Nanobody mutations against a link protein

An exposed phenylalanine on a strand, with loops around it, marks this site on the target, hyaluronan and proteoglycan link protein 3-like from Euteleosteomorpha. The binder is a nanobody that meets it mainly through the CDR3 loop.

Target sequence, possibly a single domain: MDLAPGLRSYGQRLRLFHSYDAFCFSASVKGGVYFLKHLTKLNFTEAVQACAIDGSQIAKVGQLYAAWRMMGFDRCDAGWLADGSVRYPITKPRANCGPPEPGVRSFGFPPLYLKFGVYCYR

Starting nanobody: EVQLLESGGGLVQAGDSLRLSCAASGRTFSKFSMGWFRQAPGKEREFVAAINWSDGSTYYADSVKGRFTISRDNAKNTVYLQMNSLKPEDTAIYYCAALPPPPHFFGRTTSLVQYWGQGTQVTVSS

Computed backbone of the complex, before any changes:
Amino acid sequence: MDLAPGLRSYGQRLRLFHSYDAFCFSASVKGGVYFLKHLTKLNFTEAVQACAIDGSQIAKVGQLYAAWRMMGFDRCDAGWLADGSVRYPITKPRANCGPPEPGVRSFGFPPLYLKFGVYCYR
Amino acid sequence: EVQLLESGGGLVQAGDSLRLSCAASGRTFSKFSMGWFRQAPGKEREFVAAINWSDGSTYYADSVKGRFTISRDNAKNTVYLQMNSLKPEDTAIYYCAALPPPPHFFGRTTSLVQYWGQGTQVTVSS
């Protein structure tokens, strides 16, 4: 909460989104996908938990593609997604970030004990 | 956990050769692809070379192709970077890196690195 902000109030969830002149609404929070700031790289189980601790869920592949295509989301950082794949989205191609065309790069489905970042969705 | 220790750095003159070594301990060396990255002062850490665990395929940054050779000795859990025809532009801290198997060379980003070594300084004077 929040009196912050969000709550607040006061419950919900989750929601909290708790505050008056303009309640922040959760539903399509507009956020969508983000790359979680974390001190260390994470195995898959840790990645799922880290998104949850940050108040979100590990992002699905379709959510990442939508963020890349619709919102111009660009990160040259490999991150776990909900299906166990590891990917990163590029709208501005550059050295060491894959081919010279825009795209969502994929490293397939690496063993789950390997450590990467994570994309979360809220 | 894997620990990586680089050695072989030093001060050399342009045109000289130098061989870096990276000894791995902890988990078996054979479960990771291995690579080298470097960081010059004021610059981001950049990919130099990698060797794929499964088939021994090697990969190089364009700036070092033809001059550097990566190799491995599985019995010693060690990877080597032979650096020939060194240039002042090669001056950097060189870091050994453990990479996922198999490595993906789209996006040779540091975000794929599982473990880093401490680095060894290579200085090439003109």

All structures and outcomes here come from a structure prediction model, and real binding may differ. Each variant is compared with the parent sequence, the best design up to that point. Mutations lie in CDR3 unless noted.

Variant 1. T109F and S111Y replace a threonine resting on target Cys76 and a serine that touches target Asp77 and hydrogen bonds to the Ala78 backbone. The result is a large predicted loss. The model cannot place the binder reliably, perhaps because two rings do not fit where small polar side chains did.

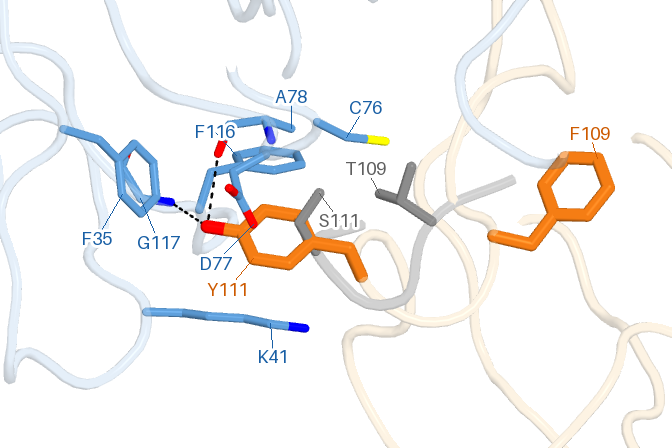
T109F and S111Y near target Cys76, Asp77 and Ala78, with old side chains gray, new ones orange and target residues blue. Only one of the repeated predictions is pictured each time, with dashes for its possible hydrogen bonds; the text follows the consensus of the predictions, so the two can differ.

Variant 2. H104V changes a histidine lying against target Phe107, and T110E a threonine whose backbone hydrogen bonds to target Lys41. Predicted binding is about the same, and the parent sequence stays. Both new residues only graze those partners, and binder Thr109 leaves target Cys76. Placing an acid near the lysine yields no steady salt bridge.

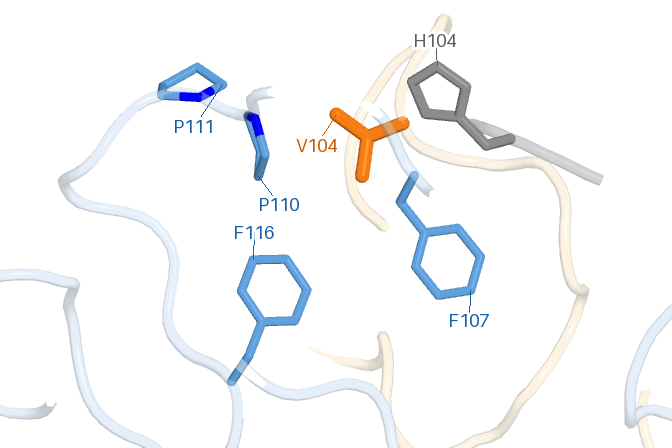
H104V near target Phe107 and Phe116, with the old binder overlaid on the new pose.

Variant 3. P100G removes a proline ring that sits on target Phe116. By the model, this variant is far less likely to bind, and no dependable pose emerges. The proline probably supplies both nonpolar contact and loop stiffness, which glycine cannot.

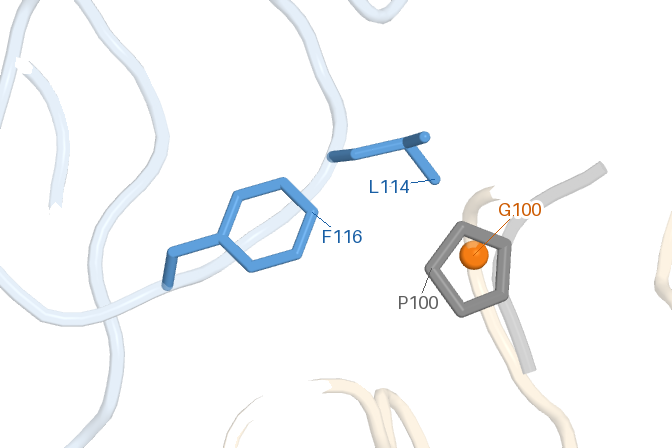
P100G near target Leu114 and Phe116, with the variant overlaid on the earlier pose.

Variant 4. P102G alters a proline with no lasting target contact, and F106L a phenylalanine that brushes target Gly98 and Phe107. The pair gives a predicted gain and is carried forward. Leu106 settles against target Phe107. Binder Thr109 trades its packing on target Cys76 for a hydrogen bond to that residue's backbone and contact with Tyr88, while the backbone of binder framework residue Phe47 bonds to target Asn96. A freer loop with a smaller side chain may seat more easily.

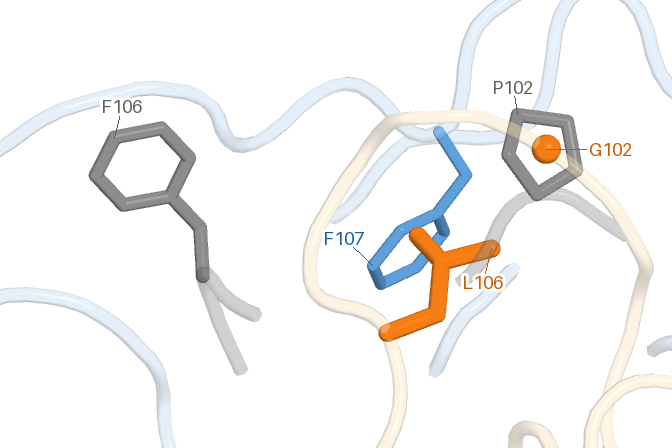
P102G and F106L with target Phe107, the old binder overlaid on the new pose.

Variant 5. R108Y replaces an arginine lying on target Asn96, and L112F a leucine nestled among target Ala78, Phe107 and Phe116. The variant is predicted to bind more weakly. Tyr108 keeps the arginine's contact, but Phe112 exchanges target Phe116 for Tyr88, and binder Thr109 loses its bond to target Cys76. The ring may fit the leucine's space poorly, though either mutation could be responsible.

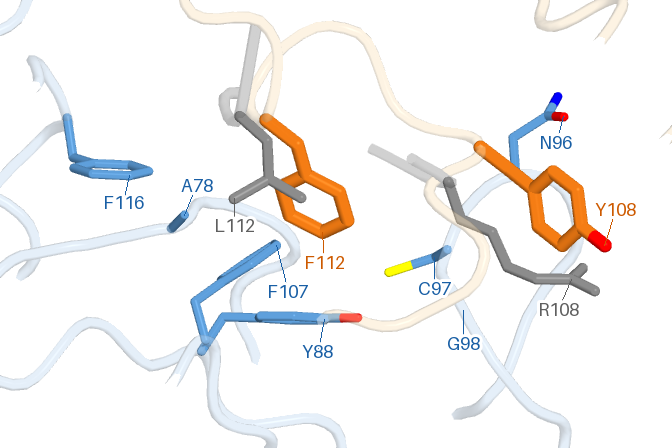
R108Y and L112F among target Ala78, Tyr88, Asn96, Phe107 and Phe116.

Variant 6. T109N changes the threonine that bonds to the target's Cys76 backbone and leans on Tyr88. The model finds it more likely to bind, making it the parent sequence. Asn109 keeps the bond and adds one to target Tyr88, plausibly because its amide reaches further and offers separate donor and acceptor groups. Binder Phe105 gains target Pro110 and Phe116, although binder Phe47 and Leu112 release target Asn96 and Ala78, respectively.

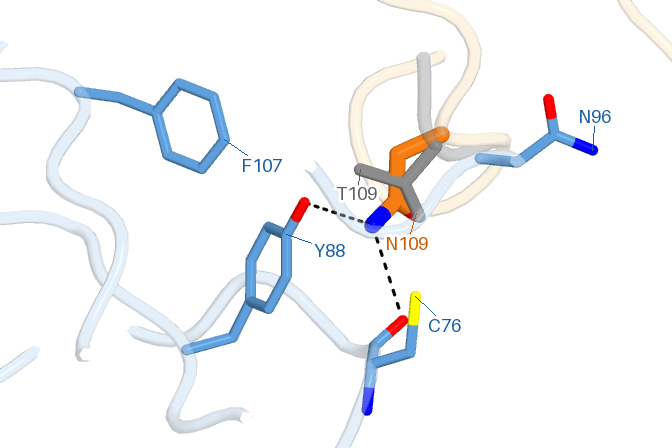
T109N beside target Cys76, Tyr88 and Asn96.

Variant 7. R108L, N109S and V113D replace the arginine on target Asn96, the asparagine bonded to target Cys76 and Tyr88, and a valine whose backbone bonds to target Lys41. Predicted binding falls sharply, with no reliable pose. Serine may be too short to bridge the asparagine's partners, but the three effects cannot be separated.

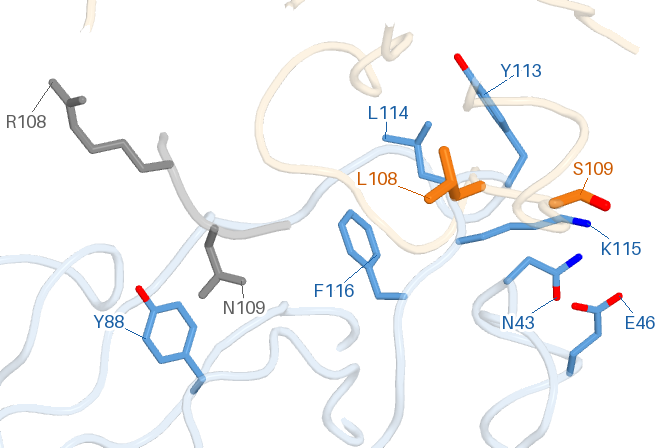
R108L and N109S with target Tyr88, Lys115 and Phe116, the variant overlaid on the earlier pose.

Variant 8. L106G and G107A change residues that now lack steady target contact, while R108Y replaces the arginine on target Asn96. This combination is predicted to bind more tightly, and all three are kept. The Ala107 backbone bonds to target Tyr88, Tyr108 skims target Asn96, and Gly106 stays free. Binder Asn109 adds a bond to the target's Asn96 backbone. Binder His104 and Leu112 regain target Phe107 and Ala78, respectively, as binder Phe105 loses its packing. The benefit seems to come from a rearranged loop.

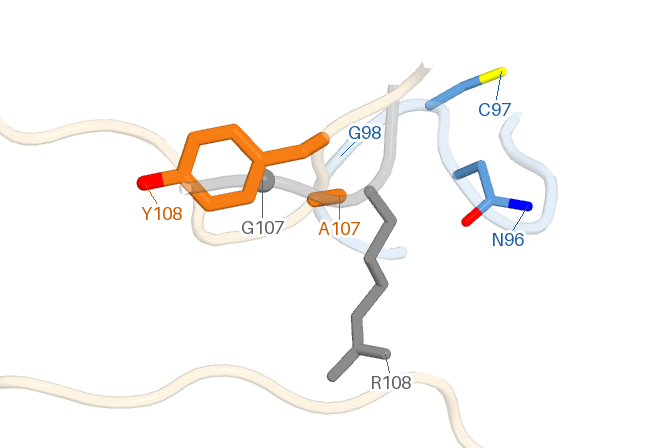
G107A and R108Y near target Asn96, Cys97 and Gly98.

Variant 9. L112Y acts alone on the leucine among target Ala78, Phe107 and Phe116. A large predicted loss follows. Tyr112 keeps both phenylalanines but loses Ala78, and the bonds just gained by binder Ala107 and Asn109 vanish, despite new contacts with target Lys41 and Leu114. The larger, more polar side chain probably pushes the neighboring loop out of place.

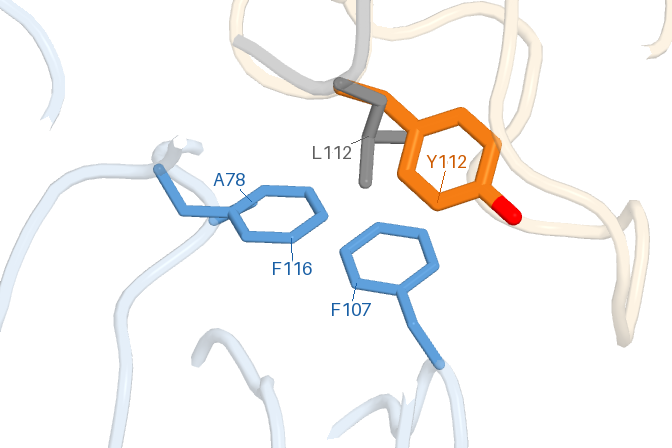
L112Y among target Ala78, Phe107 and Phe116.

Variant 10. P103G replaces a proline without a steady partner, and Y108N the tyrosine skimming target Asn96. The model rates the variant less likely to bind. Both new residues make only glancing contacts. Binder His104 leaves target Phe107, and binder Asn109 loses its bond to target Asn96 while settling against Cys76. Extra flexibility or lost bulk may loosen this stretch.

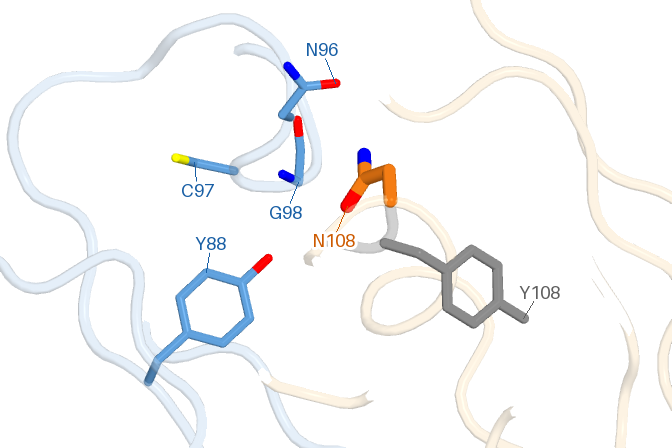
Y108N near target Tyr88, Asn96 and Cys97.

Variant 11. S33N changes a CDR1 serine with no steady target contact, and F105P a phenylalanine that just reaches target Pro99. Together they bring a predicted gain and enter the parent sequence. Pro105 and binder Tyr108 now both rest on target Phe107, while Asn33 finds no partner. Proline may shape the loop around that ring, though neither mutation is tested alone.

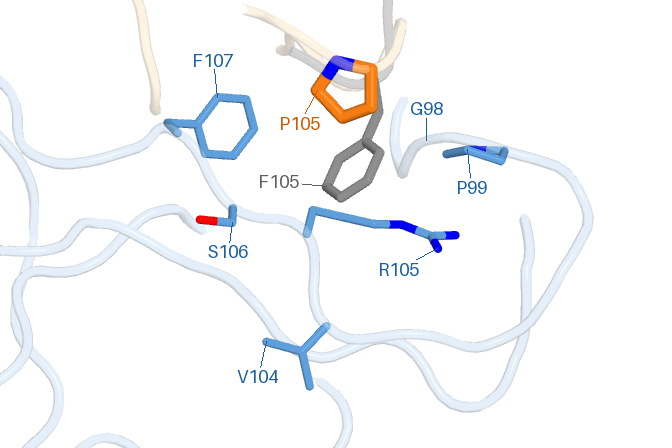
F105P near target Pro99, Arg105 and Phe107.

Variant 12. Y108F removes the hydroxyl from the tyrosine on target Phe107. Binding is predicted to weaken. Phe108 leaves that ring and only brushes target Asn96. The hydroxyl may help orient the side chain, but no hydrogen bond to the target explains its value.

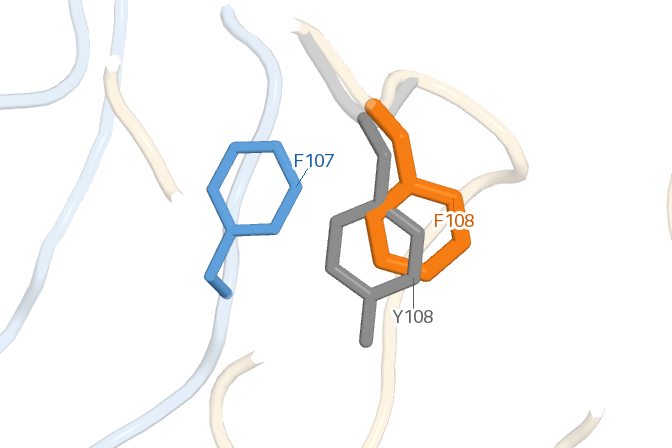
Y108F beside target Phe107.

Variant 13. F32Y alters the CDR1 phenylalanine on target Leu114, and L112N the leucine among target Ala78, Phe107 and Phe116. The variant is much less likely to bind, by the model, which finds no convincing pose. An amide in the leucine's nonpolar surroundings is a plausible cause, although F32Y may contribute.

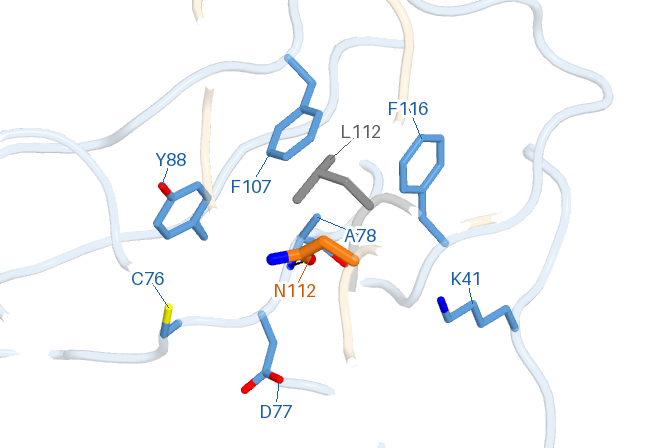
L112N among target Ala78, Phe107 and Phe116.

Variant 14. T28D changes a CDR1 threonine with no lasting contact, and L112F again replaces the leucine touching target Ala78, Phe107 and Phe116. The outcome is a predicted loss. Asp28 bonds to target Tyr113, and Phe112 spreads onto target Cys76, Asp77 and Tyr88 but leaves Phe116. Binder Phe47 and Ala107 lose their backbone bonds. The added contacts apparently do not repay the disturbed ones.

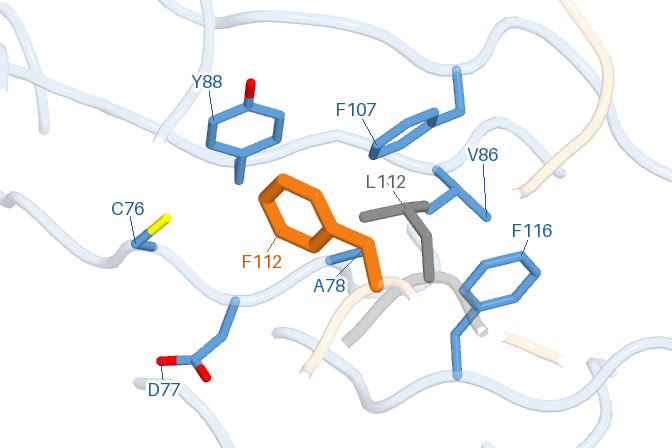
L112F among target Cys76, Ala78, Tyr88, Phe107 and Phe116.

Variant 15. L112S shrinks the same leucine, and Q114P replaces a glutamine that lies on target Leu114 and Phe116 and bonds to the Lys115 backbone. This variant is predicted to bind far more weakly. The pose shifts, Ser112 retains only target Phe107, and Pro114 keeps the packing without the bond. Both an underfilled hollow and the missing hydrogen bond could matter.

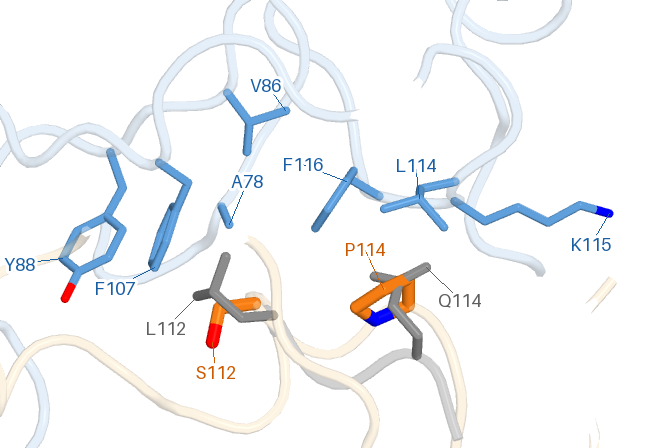
L112S and Q114P near target Phe107, Leu114, Lys115 and Phe116.

Variant 16. P101G, N109Y and S111R replace a proline on target Pro111, the asparagine bonded to target Tyr88 and Asn96, and the serine against target Asp77 and Ala78. The predicted loss is large, and the binder has no trustworthy placement. As in variant 1, bulk at binder positions 109 and 111 may crowd out close hydrogen bonds.

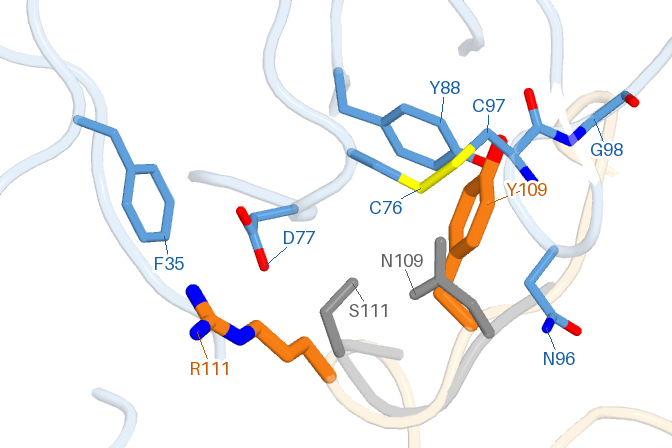
N109Y and S111R near target Asp77, Tyr88 and Asn96, with the variant overlaid on the earlier pose.

The best design is variant 11, which differs from the start by S33N, P102G, F105P, F106G, G107A, R108Y and T109N. It is predicted to bind far more tightly than the start, with a confidently modelled interface.

Final sequence: EVQLLESGGGLVQAGDSLRLSCAASGRTFSKFNMGWFRQAPGKEREFVAAINWSDGSTYYADSVKGRFTISRDNAKNTVYLQMNSLKPEDTAIYYCAALPPGPHPGAYNTSLVQYWGQGTQVTVSS

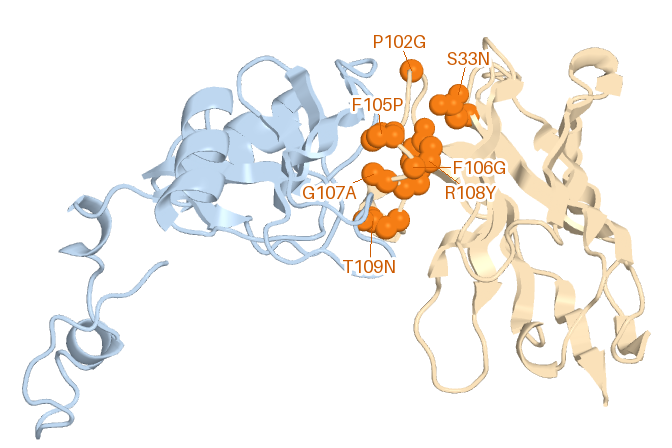
The final complex, with the target pale blue, the binder pale orange and side chains that differ from the start as orange spheres.

The predictions favor a CDR3 that covers the target's Phe107 and Phe116 with closely fitted side chains. Binder Leu112 touches both, Pro105, Ala107 and Tyr108 gather on the first, and Pro100 and Gln114 lie on the second. In CDR1, Phe32 covers target Leu114. Single mutations support proline at 100, tyrosine at 108, asparagine at 109 and leucine at 112.

Around that core, the model favors polar side chains that reach the target's backbone: binder Asn109 to Asn96 (and also to Tyr88), Ser111 to Ala78, and Gln114 to Lys115. The binder's own backbone bonds to target Lys41, Tyr88 and Asn96. The changes to avoid are aromatic or polar replacements at binder position 112, glycine at 100 and, on evidence from combined mutations, bulky residues at 109 and 111. Glycine is accommodated at 102 and 106, where the residues it replaces have no steady hold on the target.